The target is a DUF7455 domain-containing protein from Actinomycetes, and the sequence used here may be just one domain of it.

Target sequence: MTGTLTPTKPLTALDRCDRCGAQAYLRAILPSGGELLFCAHHGRQHAAALRARGAEIRDESARLIESPSVSRGR

The site on the target combines a loop running from Arg16 to Gly21, the hydrophobic strand residues Leu30, Leu36 and Phe38, and a helical surface made of Gln45, His46, Ala49, Leu50 and Arg53. The binder is a nanobody, whose three binding loops are called CDR1, CDR2 and CDR3.

Starting design: QVQLQESGGGLVQAGGSLRLSCAVSGSSISDYFLDWYRQAPGKQRELVASLLVDDITDYADSVKGRFTITRDNAKNTVYLQMNSLKPEDTAVYYCHADRRRSAGYPGAPDYWGQGTQVTVSS

Here is the predicted structure of the unmutated complex.
């Protein structure tokens, strides 16, 4: 819900976690201007440390609950 | 052909310190996320420390304030300084590296060292 001048596209299945290659659900925008993408797991793992160094976190992991996953679960 | 080799493990009394080293060959460590994991007998491997971009560090709660991950790019080496060691820190410690995938190589492998034993006696 930021005041960015350019809307950031939502993450899709083509966006992959920088650590493991799973689907990304979290975007971290570094103060240096770079960005990292994380799956829900790595995003939860690192978000606090990234925020402490001034990264902007855009968390789309709520979309994980909305995804149609039919195989094993809830 | 990236290879990781840990060293510096050993037997130490509780309250003591050790410094683990992970020498990396075959690629520059500046291209990688760098981690230390540990695995105690009968337990699952757990993340201990991570070194992300811009020298951002992250630690497991159980080691915060006692362990410090650092790197030396000139020596292509990652370190884990372990202070105030406890018997609960006894484990095989593994160095781990994975390349940032934002450069368009989503299938790039991650790499593990063979492990170094740390034993903390009471």
């Amino acid at each position: 819900m930021t005041g960015t001048l350019t809307p950031t596209k939502p993450l899709t299945a083509l966006d992959r976690c920088d650590r493991c290659g799973a689907q990304a659900y979290l975007r971290a925008i570094l103060p240096s201007g770079g960005e990292l993408l994380f799956c829900a797991h790595h995003g939860r793992q690192h978000a606090a440390a990234l925020r402490a160094r001034g990264a902007e976190i855009r968390d789309e992991s709520a979309r994980l609950i909305e995804s149609p996953s039919v195989s094993r679960g809830r | 052909q990236v290879q990781l080799q840990e060293s510096g493990g050993g037997l130490v009394q509780a309250g003591g310190s050790l410094r683990l080293s992970c020498a990396v060959s075959g690629s520059s460590i500046s291209d990688y996320f760098l981690d230390w994991y540990r695995q105690a007998p009968g337990k699952q491997r757990e993340l201990v420390a991570s070194l992300l971009v811009d020298d951002i560090t992250d630690y497991a709660d159980s080691v915060k304030g006692r362990f410090t991950i650092t790197r030396d790019n000139a020596k292509n080496t990652v370190y884990l300084q372990m202070n105030s060691l406890k018997p609960e820190d006894t484990a095989v410690y593994y160095c781990h590296a994975d390349r940032r995938r934002s450069a368009g190589y989503p299938g790039a492998p991650d790499y593990w060292g063979q492990g170094t034993q740390v034993t903390v006696s009471s």

Each variant is made from the best design so far and compared with it. All structures and changes in binding described here are predictions, not measurements.

## Variant 1: position 54

Mutating the binder's aspartate 54 to leucine is predicted to weaken binding relative to the starting design. Asp54, in CDR2, forms a hydrogen bond with the target's Ser32, which a leucine side chain cannot do. That loss may contribute, but the variant cannot be placed reliably on the target, so the cause is uncertain. Asp54 stays.

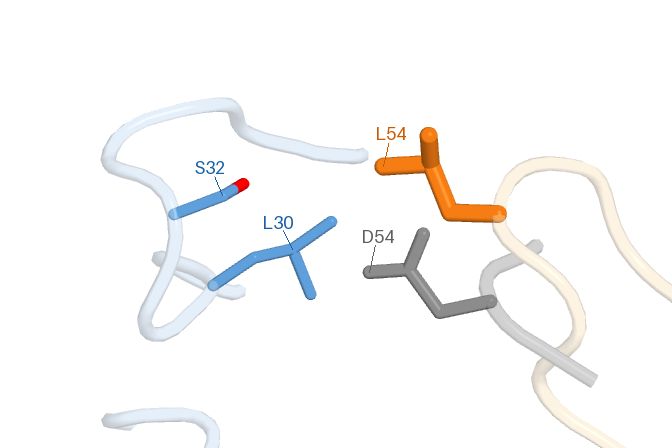
Aspartate 54 (gray) to leucine (orange), with the target's Leu30 and Ser32 in blue. Throughout, dashed lines are the polar contacts of just the one model drawn; the text counts only contacts that most of the models share.

## Variant 2: position 101

Changing arginine 101 to tyrosine has essentially no effect on computed binding. In CDR3, Arg101 lies against the target's Asp18 and Cys20 and hydrogen-bonds to the backbone of Asp18 and Arg19. Tyrosine keeps only the packing against Asp18, which suggests that the other contacts add little on balance. With nothing gained, Arg101 remains.

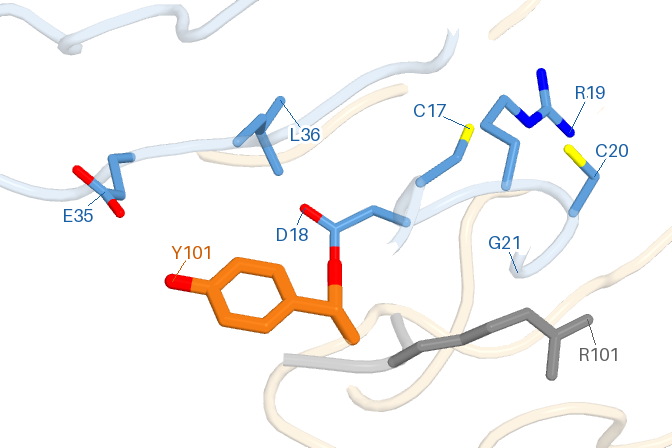
Arginine 101 to tyrosine, beside the target loop from Cys17 to Gly21.

## Variant 3: position 33

The phenylalanine 33 to glutamine mutant is expected to bind far less avidly than the starting design. Phe33, in CDR1, rests against the target's Asp18, Arg19 and Leu36, spanning loop and strand. Flexible, polar glutamine is probably a poor substitute for that flat ring, although there is no trustworthy structure to confirm this. The mutation is dropped.

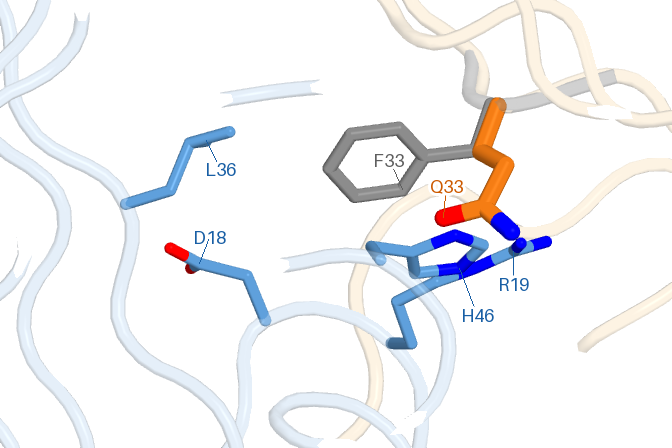
Phenylalanine 33 to glutamine, overlaid on the earlier pose near the target's Asp18, Arg19 and Leu36.

## Variant 4: positions 54, 98 and 102

Per the model, combining aspartate 54 to glycine, aspartate 98 to glutamate and serine 102 to phenylalanine probably impairs recognition of the target. All three original residues make polar contacts. Asp54 bonds to the target's Ser32, while in CDR3 Asp98 forms a salt bridge with the target's Arg19 and Ser102 a backbone hydrogen bond with its Asp18. The variant's geometry is uncertain, and no single mutation can be blamed. None is kept.

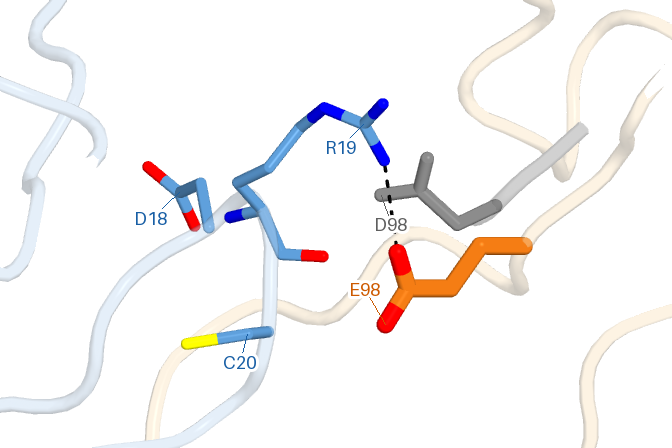
Aspartate 98 to glutamate, with the target's Asp18, Arg19 and Cys20.

## Variant 5: position 56

For isoleucine 56 to threonine, the prediction is improved binding. Ile56, in CDR2, sits against the target's helical Leu50 and Arg53. The smaller, more polar threonine keeps those contacts and adds Ala49.

Other binder residues adjust too. Asp54 trades its bond to the target's Ser32 for packing against Leu30, Phe33 reaches the target's Phe38, and Arg100 meets the target's Asp18. The benefit may therefore come from how the whole interface settles. Thr56 is carried forward.

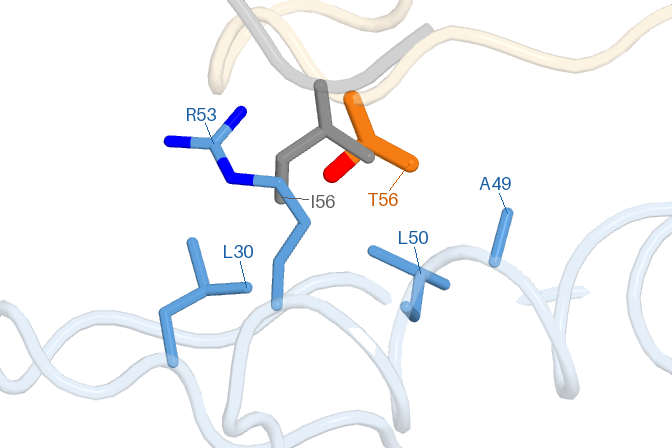
Isoleucine 56 to threonine, with the target's Leu30, Ala49, Leu50 and Arg53.

## Variant 6: position 108

Changing alanine 108 to proline improves predicted binding. Ala108, in CDR3, has no consistent contact with the target, and proline only grazes the target's Arg19 and Cys20. So little contact hardly explains the gain. Because proline restricts the backbone, it may help hold CDR3 in a suitable shape. Pro108 joins Thr56 in the best design so far.

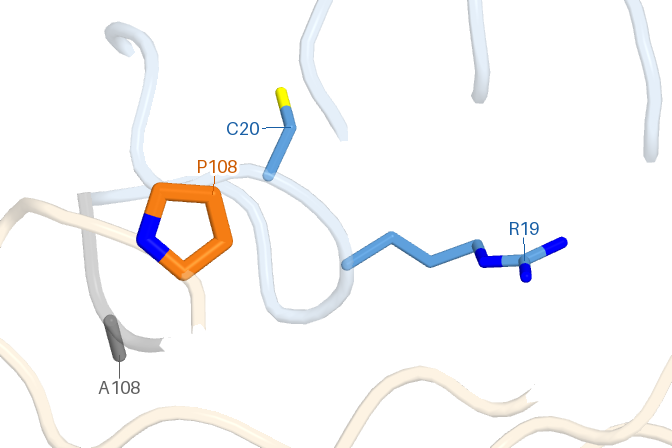
Alanine 108 to proline, near the target's Arg19 and Cys20.

## Variant 7: position 33

The phenylalanine 33 to arginine mutant is expected to bind far more weakly than the best design so far. The ring being replaced now lies against the target's Asp18, Arg19 and Phe38. Arginine might in principle pair with Asp18, but it also removes aromatic packing and brings a positive charge near Arg19. These are only plausible costs, since the model finds no dependable binding arrangement. Phe33 is retained.

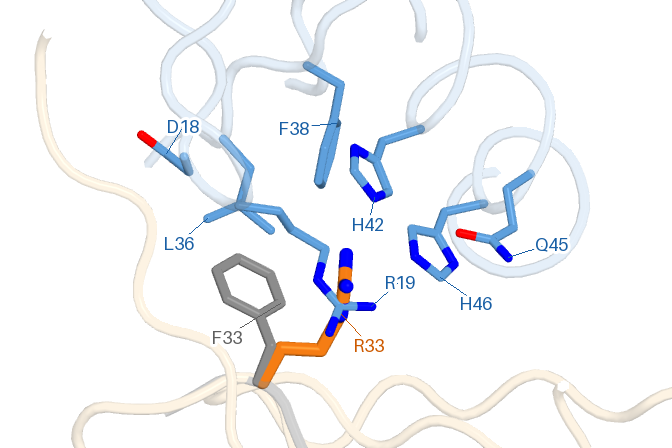
Phenylalanine 33 to arginine, overlaid on the earlier pose near the target's Asp18, Arg19, Leu36 and Phe38.

## Variant 8: position 56

According to the model, returning threonine 56 to isoleucine probably impairs recognition severely. Isoleucine keeps the target's Leu50 and Arg53 but loses Ala49. The binder regains hydrogen bonds from Asp54 to the target's Ser32 and from Asp55 to its Arg53, and Phe33 moves from the target's Phe38 back to Leu36. Asp54 also leaves the target's Leu30, and Arg100 leaves its Asp18. The restored bonds apparently do not compensate, and Thr56 stays.

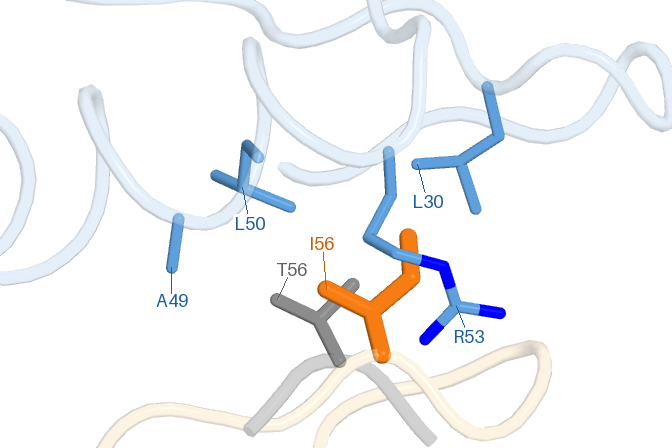
Threonine 56 to isoleucine, with the target's Leu30, Ala49, Leu50 and Arg53.

## Variant 9: position 52

With leucine 52 to methionine, binding is predicted to weaken. Either side chain at this CDR2 position rests against the target's His46 and Leu50, and the binder's Arg101 even gains a hydrogen bond to the backbone of the target's Cys20. The contacts do not explain the loss, though branched leucine may fit better than the more flexible methionine. Leu52 is kept.

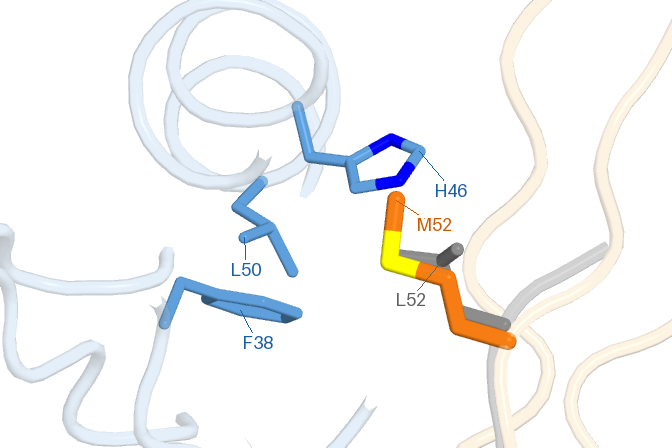
Leucine 52 to methionine, with the target's Phe38, His46 and Leu50.

## Variant 10: position 33

Mutating phenylalanine 33 to tyrosine improves computed binding. Tyrosine preserves the ring's packing against the target's Asp18, Arg19 and Phe38 and adds a hydrogen bond to Asp18. Elsewhere in the binder, Arg101 gains a backbone hydrogen bond with the same aspartate, while Arg100 loses one to the backbone of the target's Glu35.

Unlike glutamine or arginine, tyrosine supplies a polar group without giving up the ring, which probably suits this partly charged, partly hydrophobic patch. Tyr33 is carried forward.

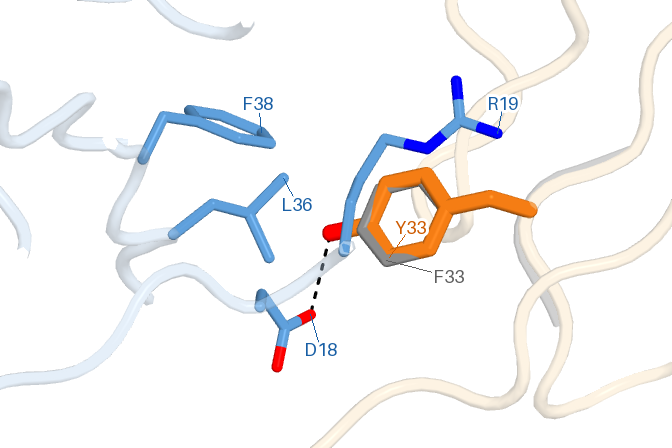
Phenylalanine 33 to tyrosine, with the target's Asp18, Arg19, Leu36 and Phe38.

## Variant 11: position 56

With Tyr33 in place, the threonine 56 to isoleucine mutant is expected to bind less avidly than the best design so far. This time both residues touch the target's Ala49, Leu50 and Arg53, so reaching Ala49 cannot be threonine's whole advantage.

The differences lie among its CDR2 neighbors. Asp54 again leaves the target's Leu30 to bond with Ser32, Val53 takes up the Leu30 contact, and Asp55 forms a backbone hydrogen bond with the target's Arg53. Thr56 remains.

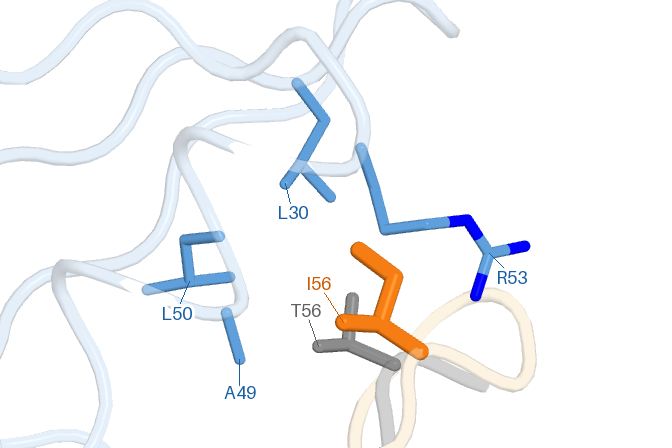
Threonine 56 to isoleucine, beside the target's Leu30, Ala49, Leu50 and Arg53.

## Variant 12: position 56

Per the model, threonine 56 to valine probably causes a large loss of recognition. Valine has nearly the shape of threonine, with a methyl in place of the hydroxyl, and touches the same target residues. Yet the binder's Val53, Asp54 and Asp55 rearrange their contacts just as in the previous variant. This points to the hydroxyl, more than small size, as what favors the better arrangement of CDR2. Valine is not adopted.

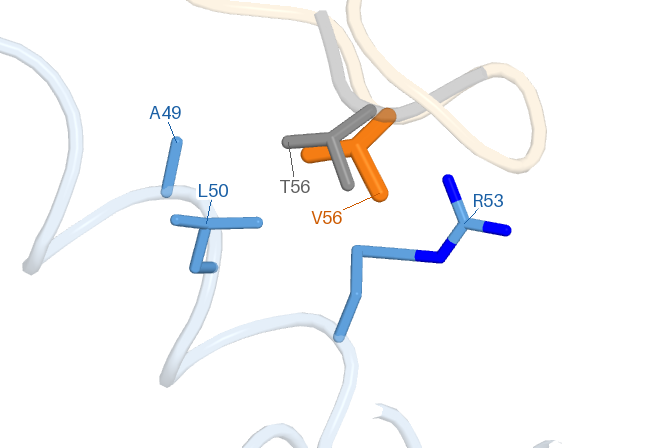
Threonine 56 to valine, with the target's Ala49, Leu50 and Arg53.

## Variant 13: positions 55, 98 and 100

For aspartate 55 to phenylalanine, aspartate 98 to proline and arginine 100 to tyrosine together, the prediction is greatly weakened binding. Where Asp55 only brushes the target's Arg53, Phe55 covers Ala49, Leu50 and Arg53. However, the salt bridges from Asp98 to the target's Arg19 and from Arg100 to its Asp18 disappear. Pro98 scarcely reaches the target loop, while Tyr100 lies along it from Arg19 to Gly21.

The binder also shifts. Asp31 meets the target's Leu30 and Ser32, Tyr33 switches its hydrogen bond from Asp18 to the target's His46, and Leu52 and Val53 lose the target's Leu50 and Leu36, respectively. Lost charge pairing is a plausible cause, but the mutations cannot be judged separately. All are discarded.

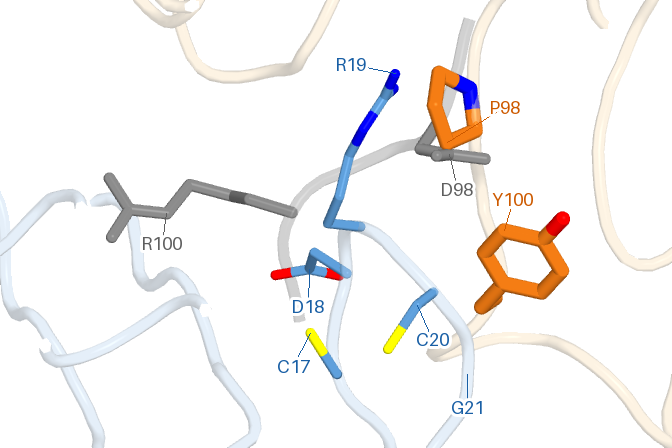
Arginine 100 to tyrosine and aspartate 98 to proline, with the old binder overlaid on the new pose beside the target's Cys17 to Gly21.

## Variant 14: position 101

Changing arginine 101 to histidine leaves predicted binding about the same. Histidine preserves the backbone hydrogen bonding and packing with the target's Asp18, and exchanges contacts with Arg19 and Cys20 for Arg16 and Gly21. The binder's Ser102 also gains hydrogen bonds to Asp18, with no clear net benefit. As tyrosine suggested earlier, position 101 seems tolerant of different side chains. Arg101 stays.

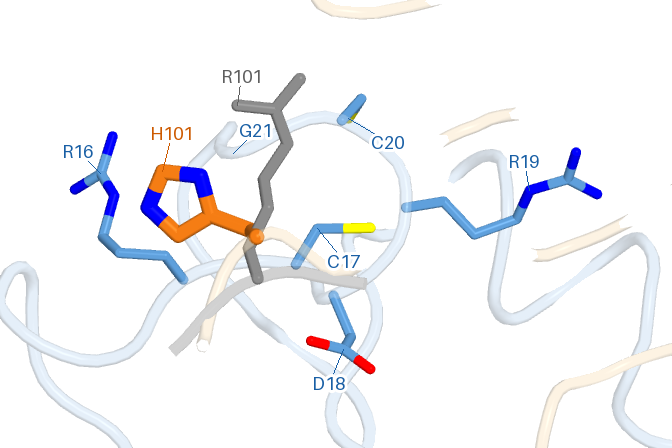
Arginine 101 to histidine, along the target loop from Arg16 to Gly21.

## Variant 15: position 54

The aspartate 54 to threonine mutant is expected to bind far less avidly than the best design so far. By now Asp54 lies against the target's Leu30 and Leu36 and holds its Arg53 through a salt bridge and a backbone hydrogen bond. Neutral threonine retains only the Leu30 contact.

In CDR3, Arg100 loses its salt bridge to the target's Asp18, although Ser102 gains hydrogen bonds there. The missing charge pairs probably account for much of the decline, and Asp54 is kept.

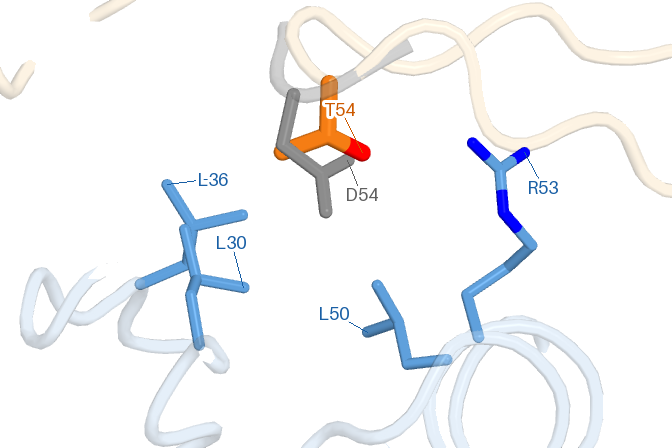
Aspartate 54 to threonine, with the target's Leu30, Leu36, Leu50 and Arg53.

## Variant 16: position 33

In the model, tyrosine 33 to asparagine probably impairs recognition severely. Asparagine can form hydrogen bonds, but it is short and lacks the ring that Tyr33 lays against the target's Asp18, Arg19 and Phe38. No reliable complex emerges, as with glutamine and arginine, which strengthens the inference that this position needs an aromatic side chain. Tyr33 remains.

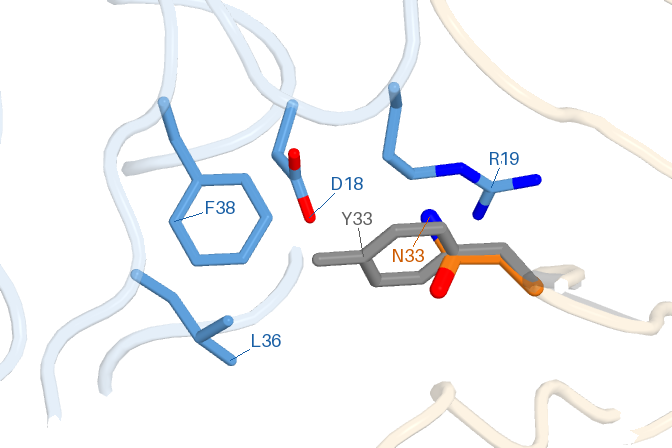
Tyrosine 33 to asparagine, overlaid on the earlier pose near the target's Asp18, Arg19, Leu36 and Phe38.

## Variant 17: positions 31, 98 and 107

With aspartate 31 to leucine, aspartate 98 to asparagine and glycine 107 to arginine combined, binding is predicted to improve. Position 31, in CDR1, makes no lasting target contact before or after, and in CDR3 Arg107 adds only a glancing touch on the target's Cys20. Asn98 replaces the salt bridge to the target's Arg19 with packing and hydrogen bonds to both its side chain and backbone.

The binder's Pro108 now also settles against Arg19, while Arg101 reaches the target's Arg16 and gives up a backbone hydrogen bond to Asp18. A closer fit around Arg19 could explain the gain, but so could the binder's more positive charge, and no mutation is tested alone. All three are carried forward.

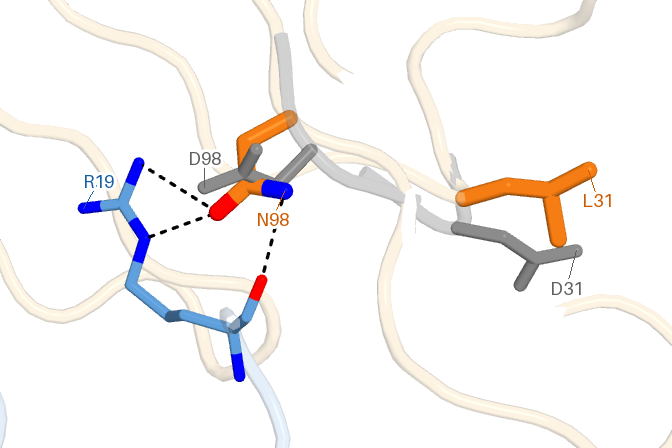
Aspartate 98 to asparagine and aspartate 31 to leucine, with the target's Arg19.

## Variant 18: position 98

Mutating asparagine 98 to histidine has no clear effect on computed binding. Histidine can likewise donate and accept hydrogen bonds, and it reproduces asparagine's contacts with the target's Arg19, which probably explains the tie. Nearby changes seem to balance out: Arg100 bonds to the backbone of the target's Glu35, Arg101 changes partners along the target loop, and Pro108 loses its packing against Arg19. Asn98 is retained.

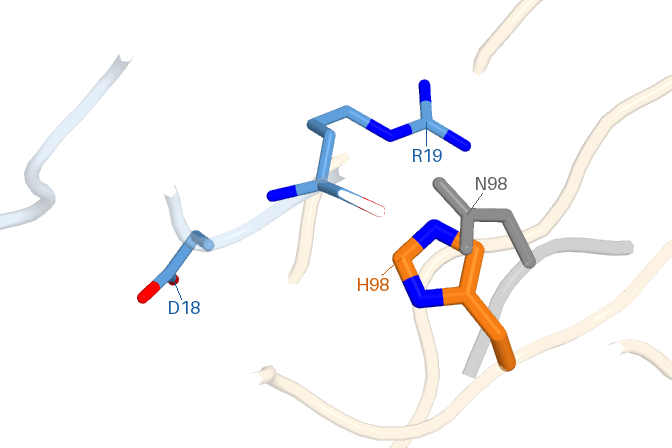
Asparagine 98 to histidine, with the target's Asp18 and Arg19.

## What the predictions favor

The best design overall is variant 17, which is predicted to bind far better than the starting design. It differs from the start by Leu31, Tyr33, Thr56, Asn98, Arg107 and Pro108.

Final design: QVQLQESGGGLVQAGGSLRLSCAVSGSSISLYYLDWYRQAPGKQRELVASLLVDDTTDYADSVKGRFTITRDNAKNTVYLQMNSLKPEDTAVYYCHANRRRSAGYPRPPDYWGQGTQVTVSS

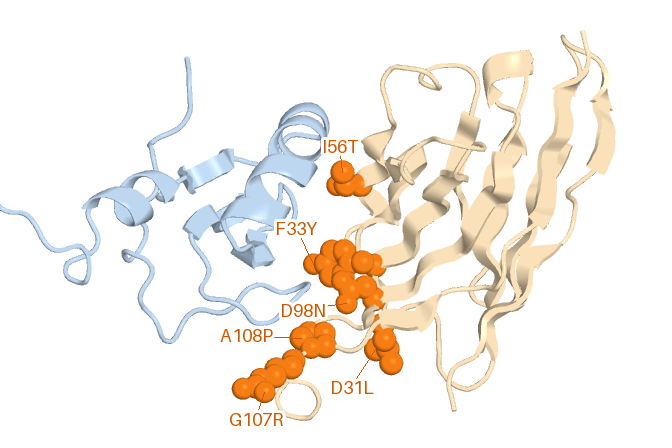
The final complex, with the target in pale blue, the binder in pale orange and the side chains that differ from the start as orange spheres.

At the target loop, the predictions favor a binder that surrounds Asp18 and Arg19. Binder position 33 needs an aromatic ring, preferably tyrosine, which bonds to Asp18 while reaching the target's Phe38. The binder's Asp35 and Arg100 supply opposite charges for Arg19 and Asp18, although neither is mutated alone. At position 98, a neutral hydrogen-bonding partner for Arg19, either asparagine or histidine, serves well. Proline is favored at 108, and position 101 accepts arginine, tyrosine or histidine. The separate value of Leu31 and Arg107 is unknown.

Against the target's helical and strand surface, the favored CDR2 has leucine at 52 for His46 and Leu50, aspartate at 54 to pair with Arg53, and threonine at 56 beside Ala49, Leu50 and Arg53. The predictions argue against removing the ring at 33, neutralizing 54, using methionine at 52, or placing isoleucine or valine at 56, even where the replacement touches the same target residues.